Biochemist: Which surface of the target does this binder cover?

Structural biologist: A mostly helical patch, with adjoining loops, on an NmrA-like domain-containing protein from Aspergillus. It mixes hydrophobic side chains with lysines and aspartates. Every structure and effect we discuss comes from a computer prediction, not a measurement.

Biochemist: The target sequence is: MTWTSLNNGAFLDITIKFGALGPNPMTKQAVFHNGGDNEIGPSTLADIADAIVRILDPVNFADTANQAVYIYSAAVTERKLTAMVAKILGVDFGSVEDGRIPDVSVGELMEKAKEQLEAGDMTGMLNYYYVMMYEEGYGGRDFKKLPGMSAWGYEL

The starting minibinder, 64 residues long, is: MKRKIKELLKSNGNVSLYRVETEDFDELALVDEDDGTIVLFEADESDRVIYVFTGDENADDFLR

Each mutant is compared with the parent, the best design so far. The first combines R3E, D47T and F53I. What do the old residues touch, and is predicted binding poorer?

Structural biologist: Binder R3 hydrogen-bonds to target T44, pairs with target D47 and touches L156. The binder's own D47 pairs with target K17, and F53 rests on target P25, V85 and L89. Yes, predicted binding is far poorer, with no reliable placement. Charge reversal, a lost salt bridge and reduced packing could each contribute.

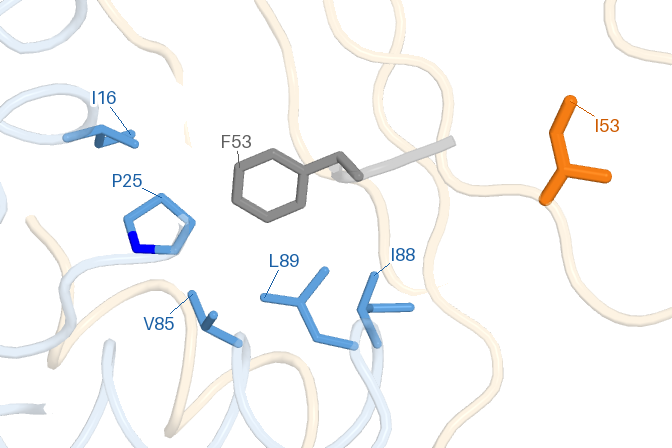
F53I on the parent's pose near target P25, V85 and L89, with the old side chain gray, the new one orange and target residues blue. Dashes in these pictures mark polar contacts in a single prediction; the description keeps to bonds found in a majority of the models.

Biochemist: With R3S, L40I and E42I, is the binder predicted to become less sticky?

Structural biologist: R3 holds target T44 and D47. On the binder's fourth strand, L40 grazes the target, and E42 makes a backbone hydrogen bond to target D13. Yes, it is predicted to be much less sticky, and its position is uncertain. Serine cannot replace arginine's salt bridge, though that change isn't isolated.

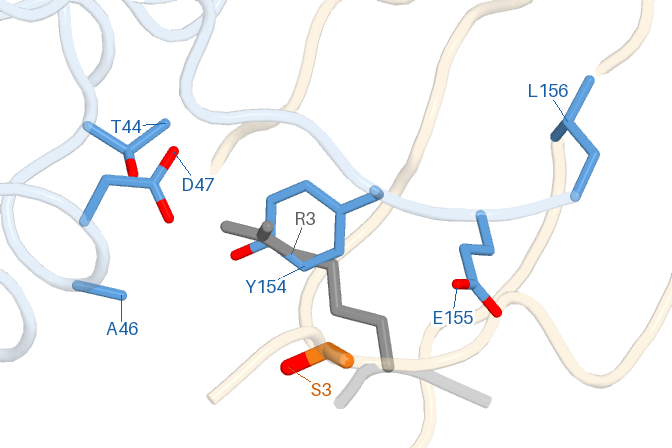
R3S beside target T44, D47 and L156.

Biochemist: Is the computed effect of N14Y, L17A and V49E on affinity positive, negative or null?

Structural biologist: Binder N14 hydrogen-bonds to target K87, L17 leans on target I88, and V49 brushes target P25 and M26. Strongly negative in the prediction, with no dependable complex. Less cover for I88, or a charge beside nonpolar residues, might be responsible.

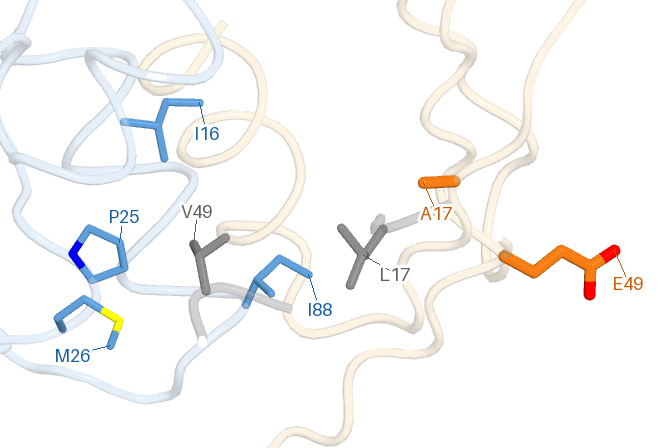
V49E and L17A on the parent's pose, with target P25, M26 and I88.

Biochemist: Take F41H alone. Would a colleague be right to think that predicted binding is weaker?

Structural biologist: F41, on the fourth strand, lies against target D13 and I16. Yes, modelled binding is far weaker, and no clear arrangement emerges. Histidine is smaller and more polar, so it probably suits I16 less well.

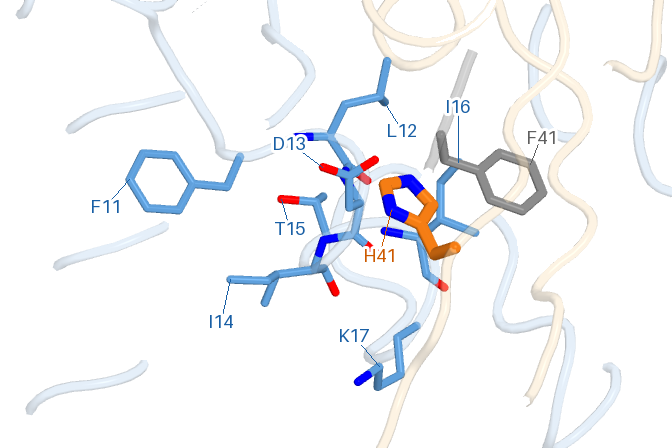
F41H on the parent's pose, near target D13 and I16.

Biochemist: Is L17V expected to make the binder more or less sticky?

Structural biologist: L17 reaches from the second strand to target I88. Far less sticky, by the prediction, which cannot place the binder with confidence. Valine is still hydrophobic but shorter, so reach may matter here.

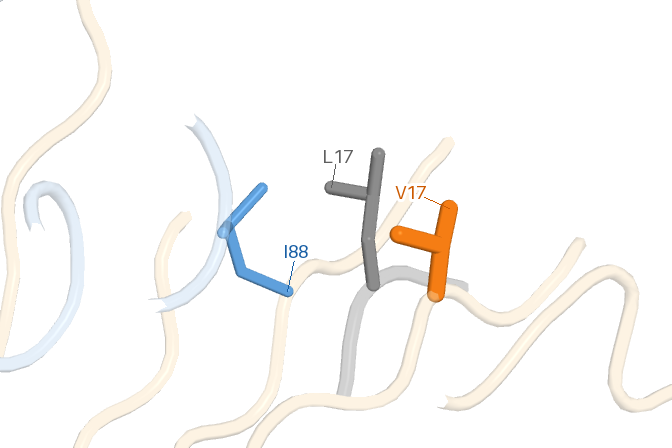
L17V on the parent's pose, beside target I88.

Biochemist: Which way do E42L, A43V and F53L move predicted affinity, if at all?

Structural biologist: E42 contacts target D13, A43 has no consistent partner, and F53, in the binder's helix, covers target P25, V85 and L89. Computed affinity falls steeply, leaving no trustworthy pose. Leucine may fill the ring's space poorly, but the changes can't be separated.

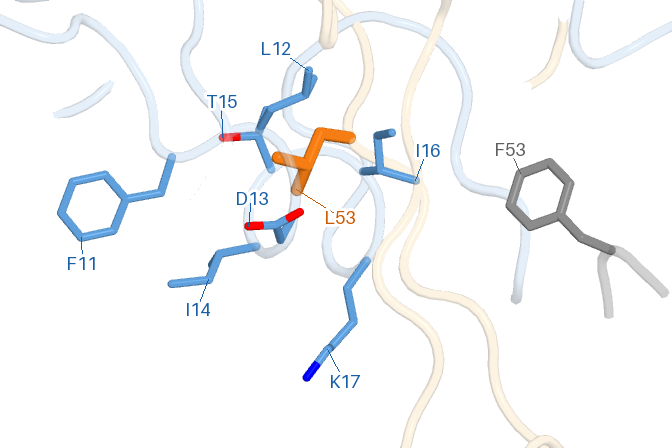
F53L on the parent's pose, with target residues F11 through K17.

Biochemist: Is a mutant with M1S, N12S and L30V predicted to bind more poorly than the parent?

Structural biologist: Binder M1 lies over target A46, D47 and D50, N12 hydrogen-bonds to the backbone of target K87, and L30 meets target I88. Yes, it is expected to bind far more poorly, with its placement unresolved. All three side chains shrink, perhaps loosening several contacts together.

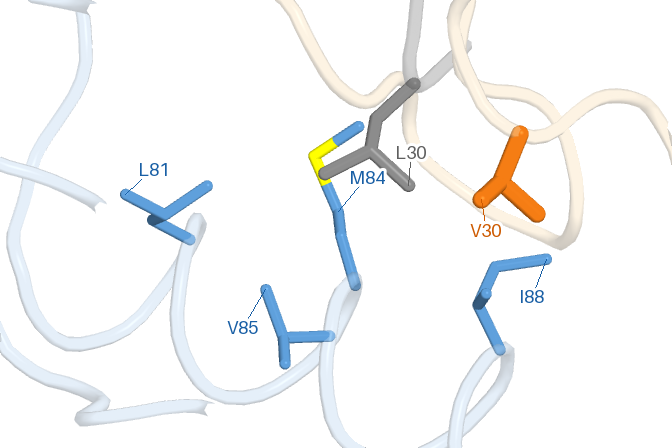
L30V on the parent's pose, near target M84, V85 and I88.

Biochemist: What happens to modelled stickiness with F41D?

Structural biologist: This again replaces the ring against target D13 and I16. Predicted stickiness drops sharply, and there is no credible complex to inspect. Aspartate removes hydrophobic surface and would put a negative charge near D13, both plausible penalties.

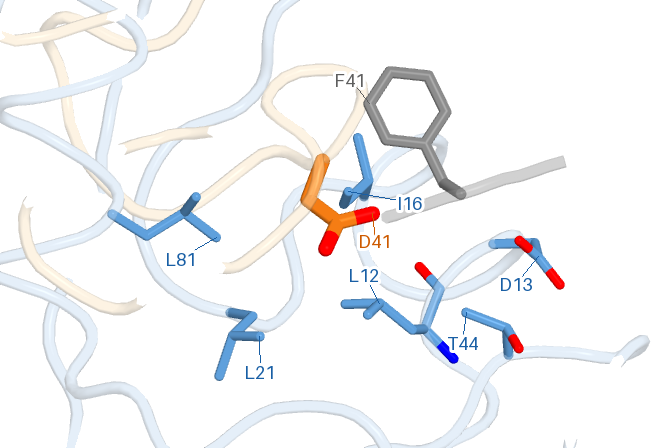
F41D on the parent's pose, with target L12, D13 and I16.

Biochemist: Is N12W positive, negative or null for predicted affinity?

Structural biologist: N12, on the first strand, sits against target K87 and bonds to its backbone. The computed effect is strongly negative, and the pose is uncertain. Tryptophan's bulk probably cannot reproduce that compact polar contact.

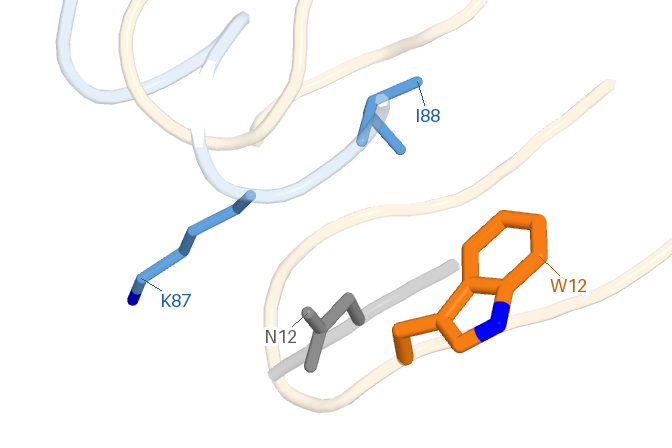
N12W on the parent's pose, beside target K87 and I88.

Biochemist: Next come D35E, L40D and R48Y. Is computed binding weaker, stronger or comparable?

Structural biologist: Binder D35 forms a salt bridge with target K80, L40 skims target L12, D13, T44 and L156, and R48 touches target M26. Far weaker, as modelled, without a settled position. An added acid near target D13 is one possible cause among the three changes.

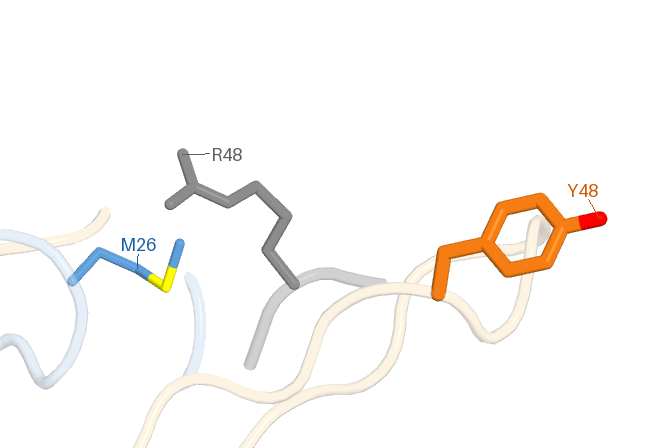
R48Y on the parent's pose, next to target M26.

Biochemist: With E42K, is the binder expected to become less sticky?

Structural biologist: E42 makes its backbone hydrogen bond to target D13 while holding a like charge nearby. No, it is predicted to become stickier, and this mutant is now the parent. K42 keeps the bond and the packing, and binder M1 gains a backbone hydrogen bond to target D50. No salt bridge to D13 appears, so relief of repulsion is the likely reason. Isoleucine and leucine also remove that charge, but their accompanying changes may mask any benefit.

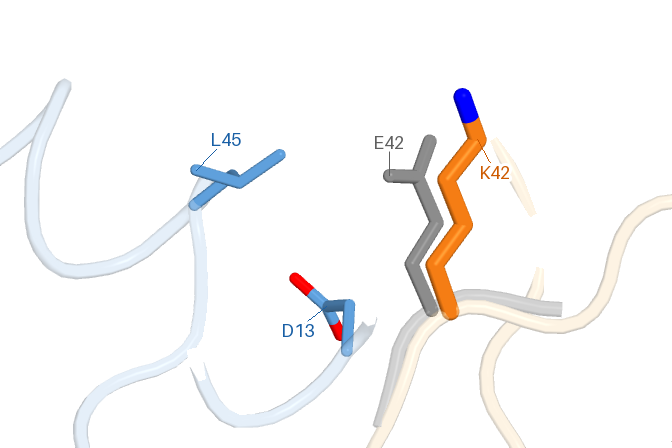
E42K with target D13 and L45.

Biochemist: On that parent, what is the computed effect of I38V, L40P and V49I on affinity?

Structural biologist: Here I38 touches target L156, L40 touches target Y154, and V49 touches target K17. Positive, in the prediction, so all three are carried forward. V38 now meets Y154, P40 sits against target T44 and S73, and I49 spans K17, P25 and M26. Binder F25 gains target L45 and V39 gains target M84, while F41 loses target D13 and V52 loses target L89. The strand seems to seat better, though this mutant alone cannot apportion the credit.

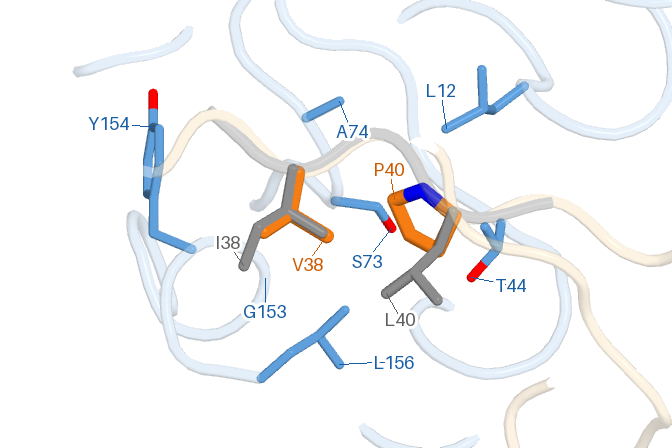
L40P and I38V with target T44, S73, Y154 and L156.

Biochemist: Do M1N, L30Y and D35A weaken modelled binding relative to this parent?

Structural biologist: M1 now rests on target A46, D50 and W152, L30 on target I88, and D35 pairs with target K80. Yes, predicted binding is much weaker, with no reliable arrangement. Alanine cannot keep the salt bridge, asparagine offers less nonpolar surface, and tyrosine may crowd I88.

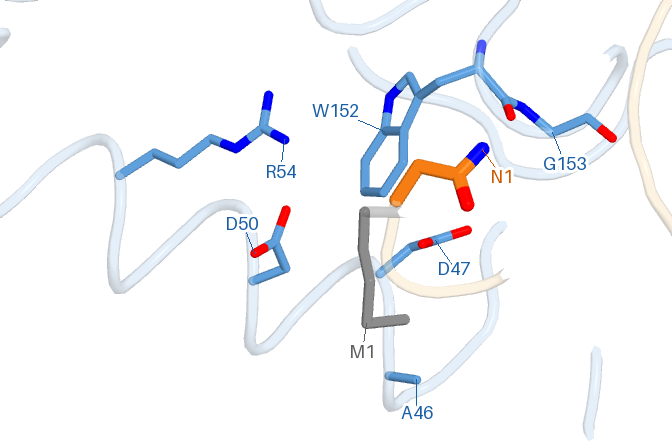
M1N on the parent's pose, near target A46, D50 and W152.

Biochemist: And is the binder expected to be more or less sticky with F41Y?

Structural biologist: In this parent, F41 packs against target I16. Far less sticky, according to the prediction. Y41 still touches I16, and binder F25 loses target L45, which hardly explains so large a drop. Together with histidine and aspartate, it suggests that this position tolerates polar groups badly.

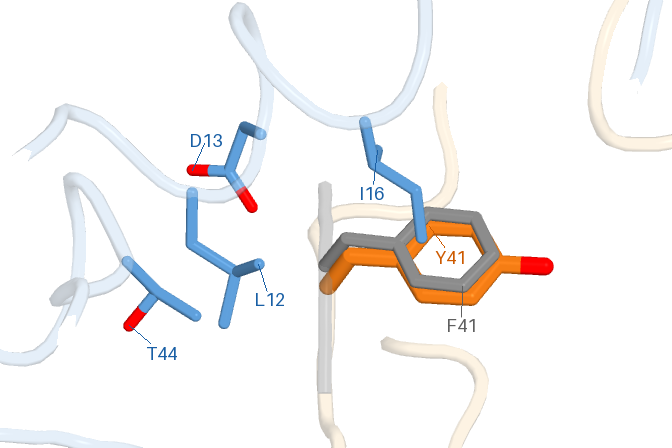
F41Y among target L12, D13, I16 and T44.

Biochemist: For M1Y, K2S and N12A, is the predicted effect positive, negative or null?

Structural biologist: M1 covers target A46, D50 and W152, K2 only brushes target E155, and N12 bonds to target K87's backbone. Strongly negative for computed affinity, with the placement in doubt. Alanine cannot make a side-chain hydrogen bond, although losing methionine could matter too.

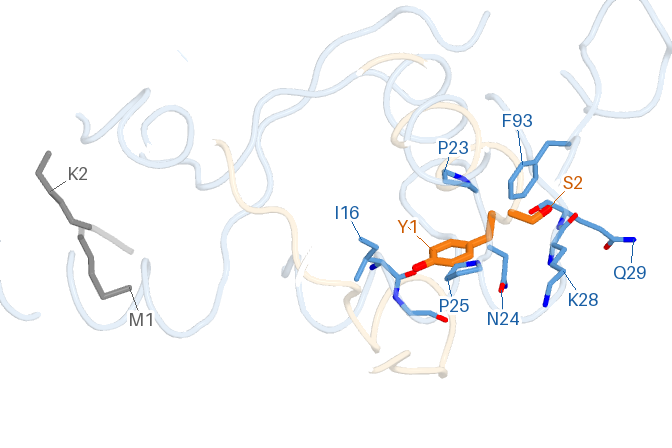
M1Y and K2S on the parent's pose, with target residues including I16, K17 and P25.

Biochemist: P40L restores the starting leucine. Is this mutant expected to bind more poorly than the parent?

Structural biologist: P40 nestles against target T44 and S73. Yes, predicted binding is poorer. L40 only grazes target L12 and T44, binder F25 loses target L45, and V39 loses target A74 and M84. This single change shows that proline contributes in this background, perhaps by shaping the strand so that its neighbours pack closely.

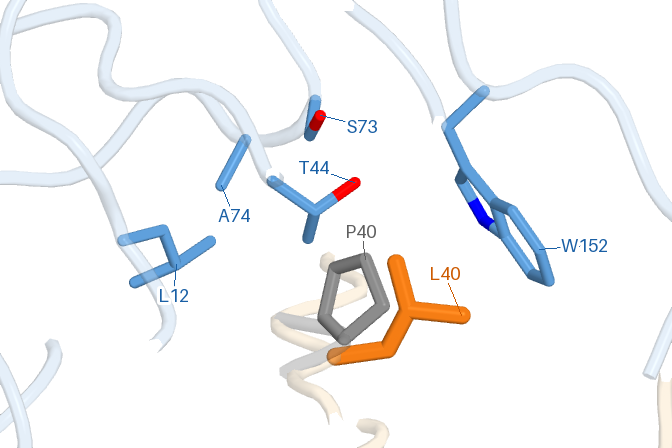
P40L with target L12, T44, S73 and A74.

Biochemist: Which design comes out best overall?

Structural biologist: The one carrying I38V, L40P, E42K and V49I. It is predicted to bind far better than the start, with a confidently modelled interface. Its sequence is: MKRKIKELLKSNGNVSLYRVETEDFDELALVDEDDGTVVPFKADESDRIIYVFTGDENADDFLR

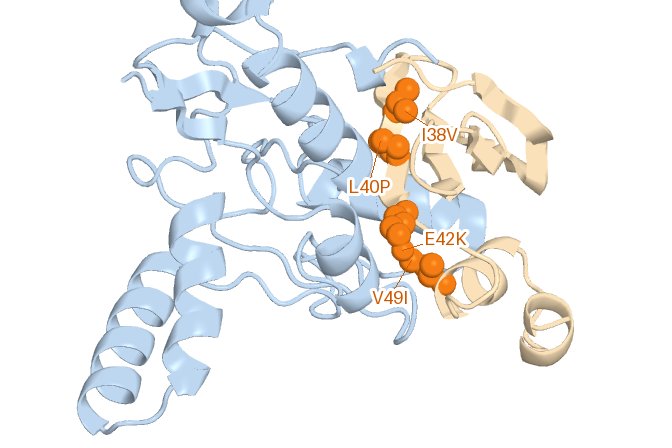
The final complex, with the target pale blue, the binder pale orange and side chains that differ from the start as orange spheres.

Biochemist: So what does this target want from a binder?

Structural biologist: The predictions favor a closely packed fourth strand: V39 against target L12, A74, L81 and M84, proline at 40 against T44 and S73, and phenylalanine at 41 against I16. At 42, they prefer lysine to glutamate beside target D13. V38 and I49 fit, but their separate contributions are unknown.

They also favor hydrophobic cover for target I88, from binder V15, L17, L30 and F53, and for target P25 and M26, from I49 and V52. Polar contacts complete the modelled interface. Binder R3 pairs with target D47, binder D32 and D35 with target K80, and binder D47 with target K17, while the asparagines at 12 and 14 hydrogen-bond to target K87.

The clearest things to avoid come from single changes: polar groups at 41, a shorter side chain such as valine at 17, tryptophan's bulk at 12, and leucine in place of proline at 40. Replacing binder M1, R3, L30, D35 or F53 also fares badly, but always alongside other changes, so the case for keeping each is less certain.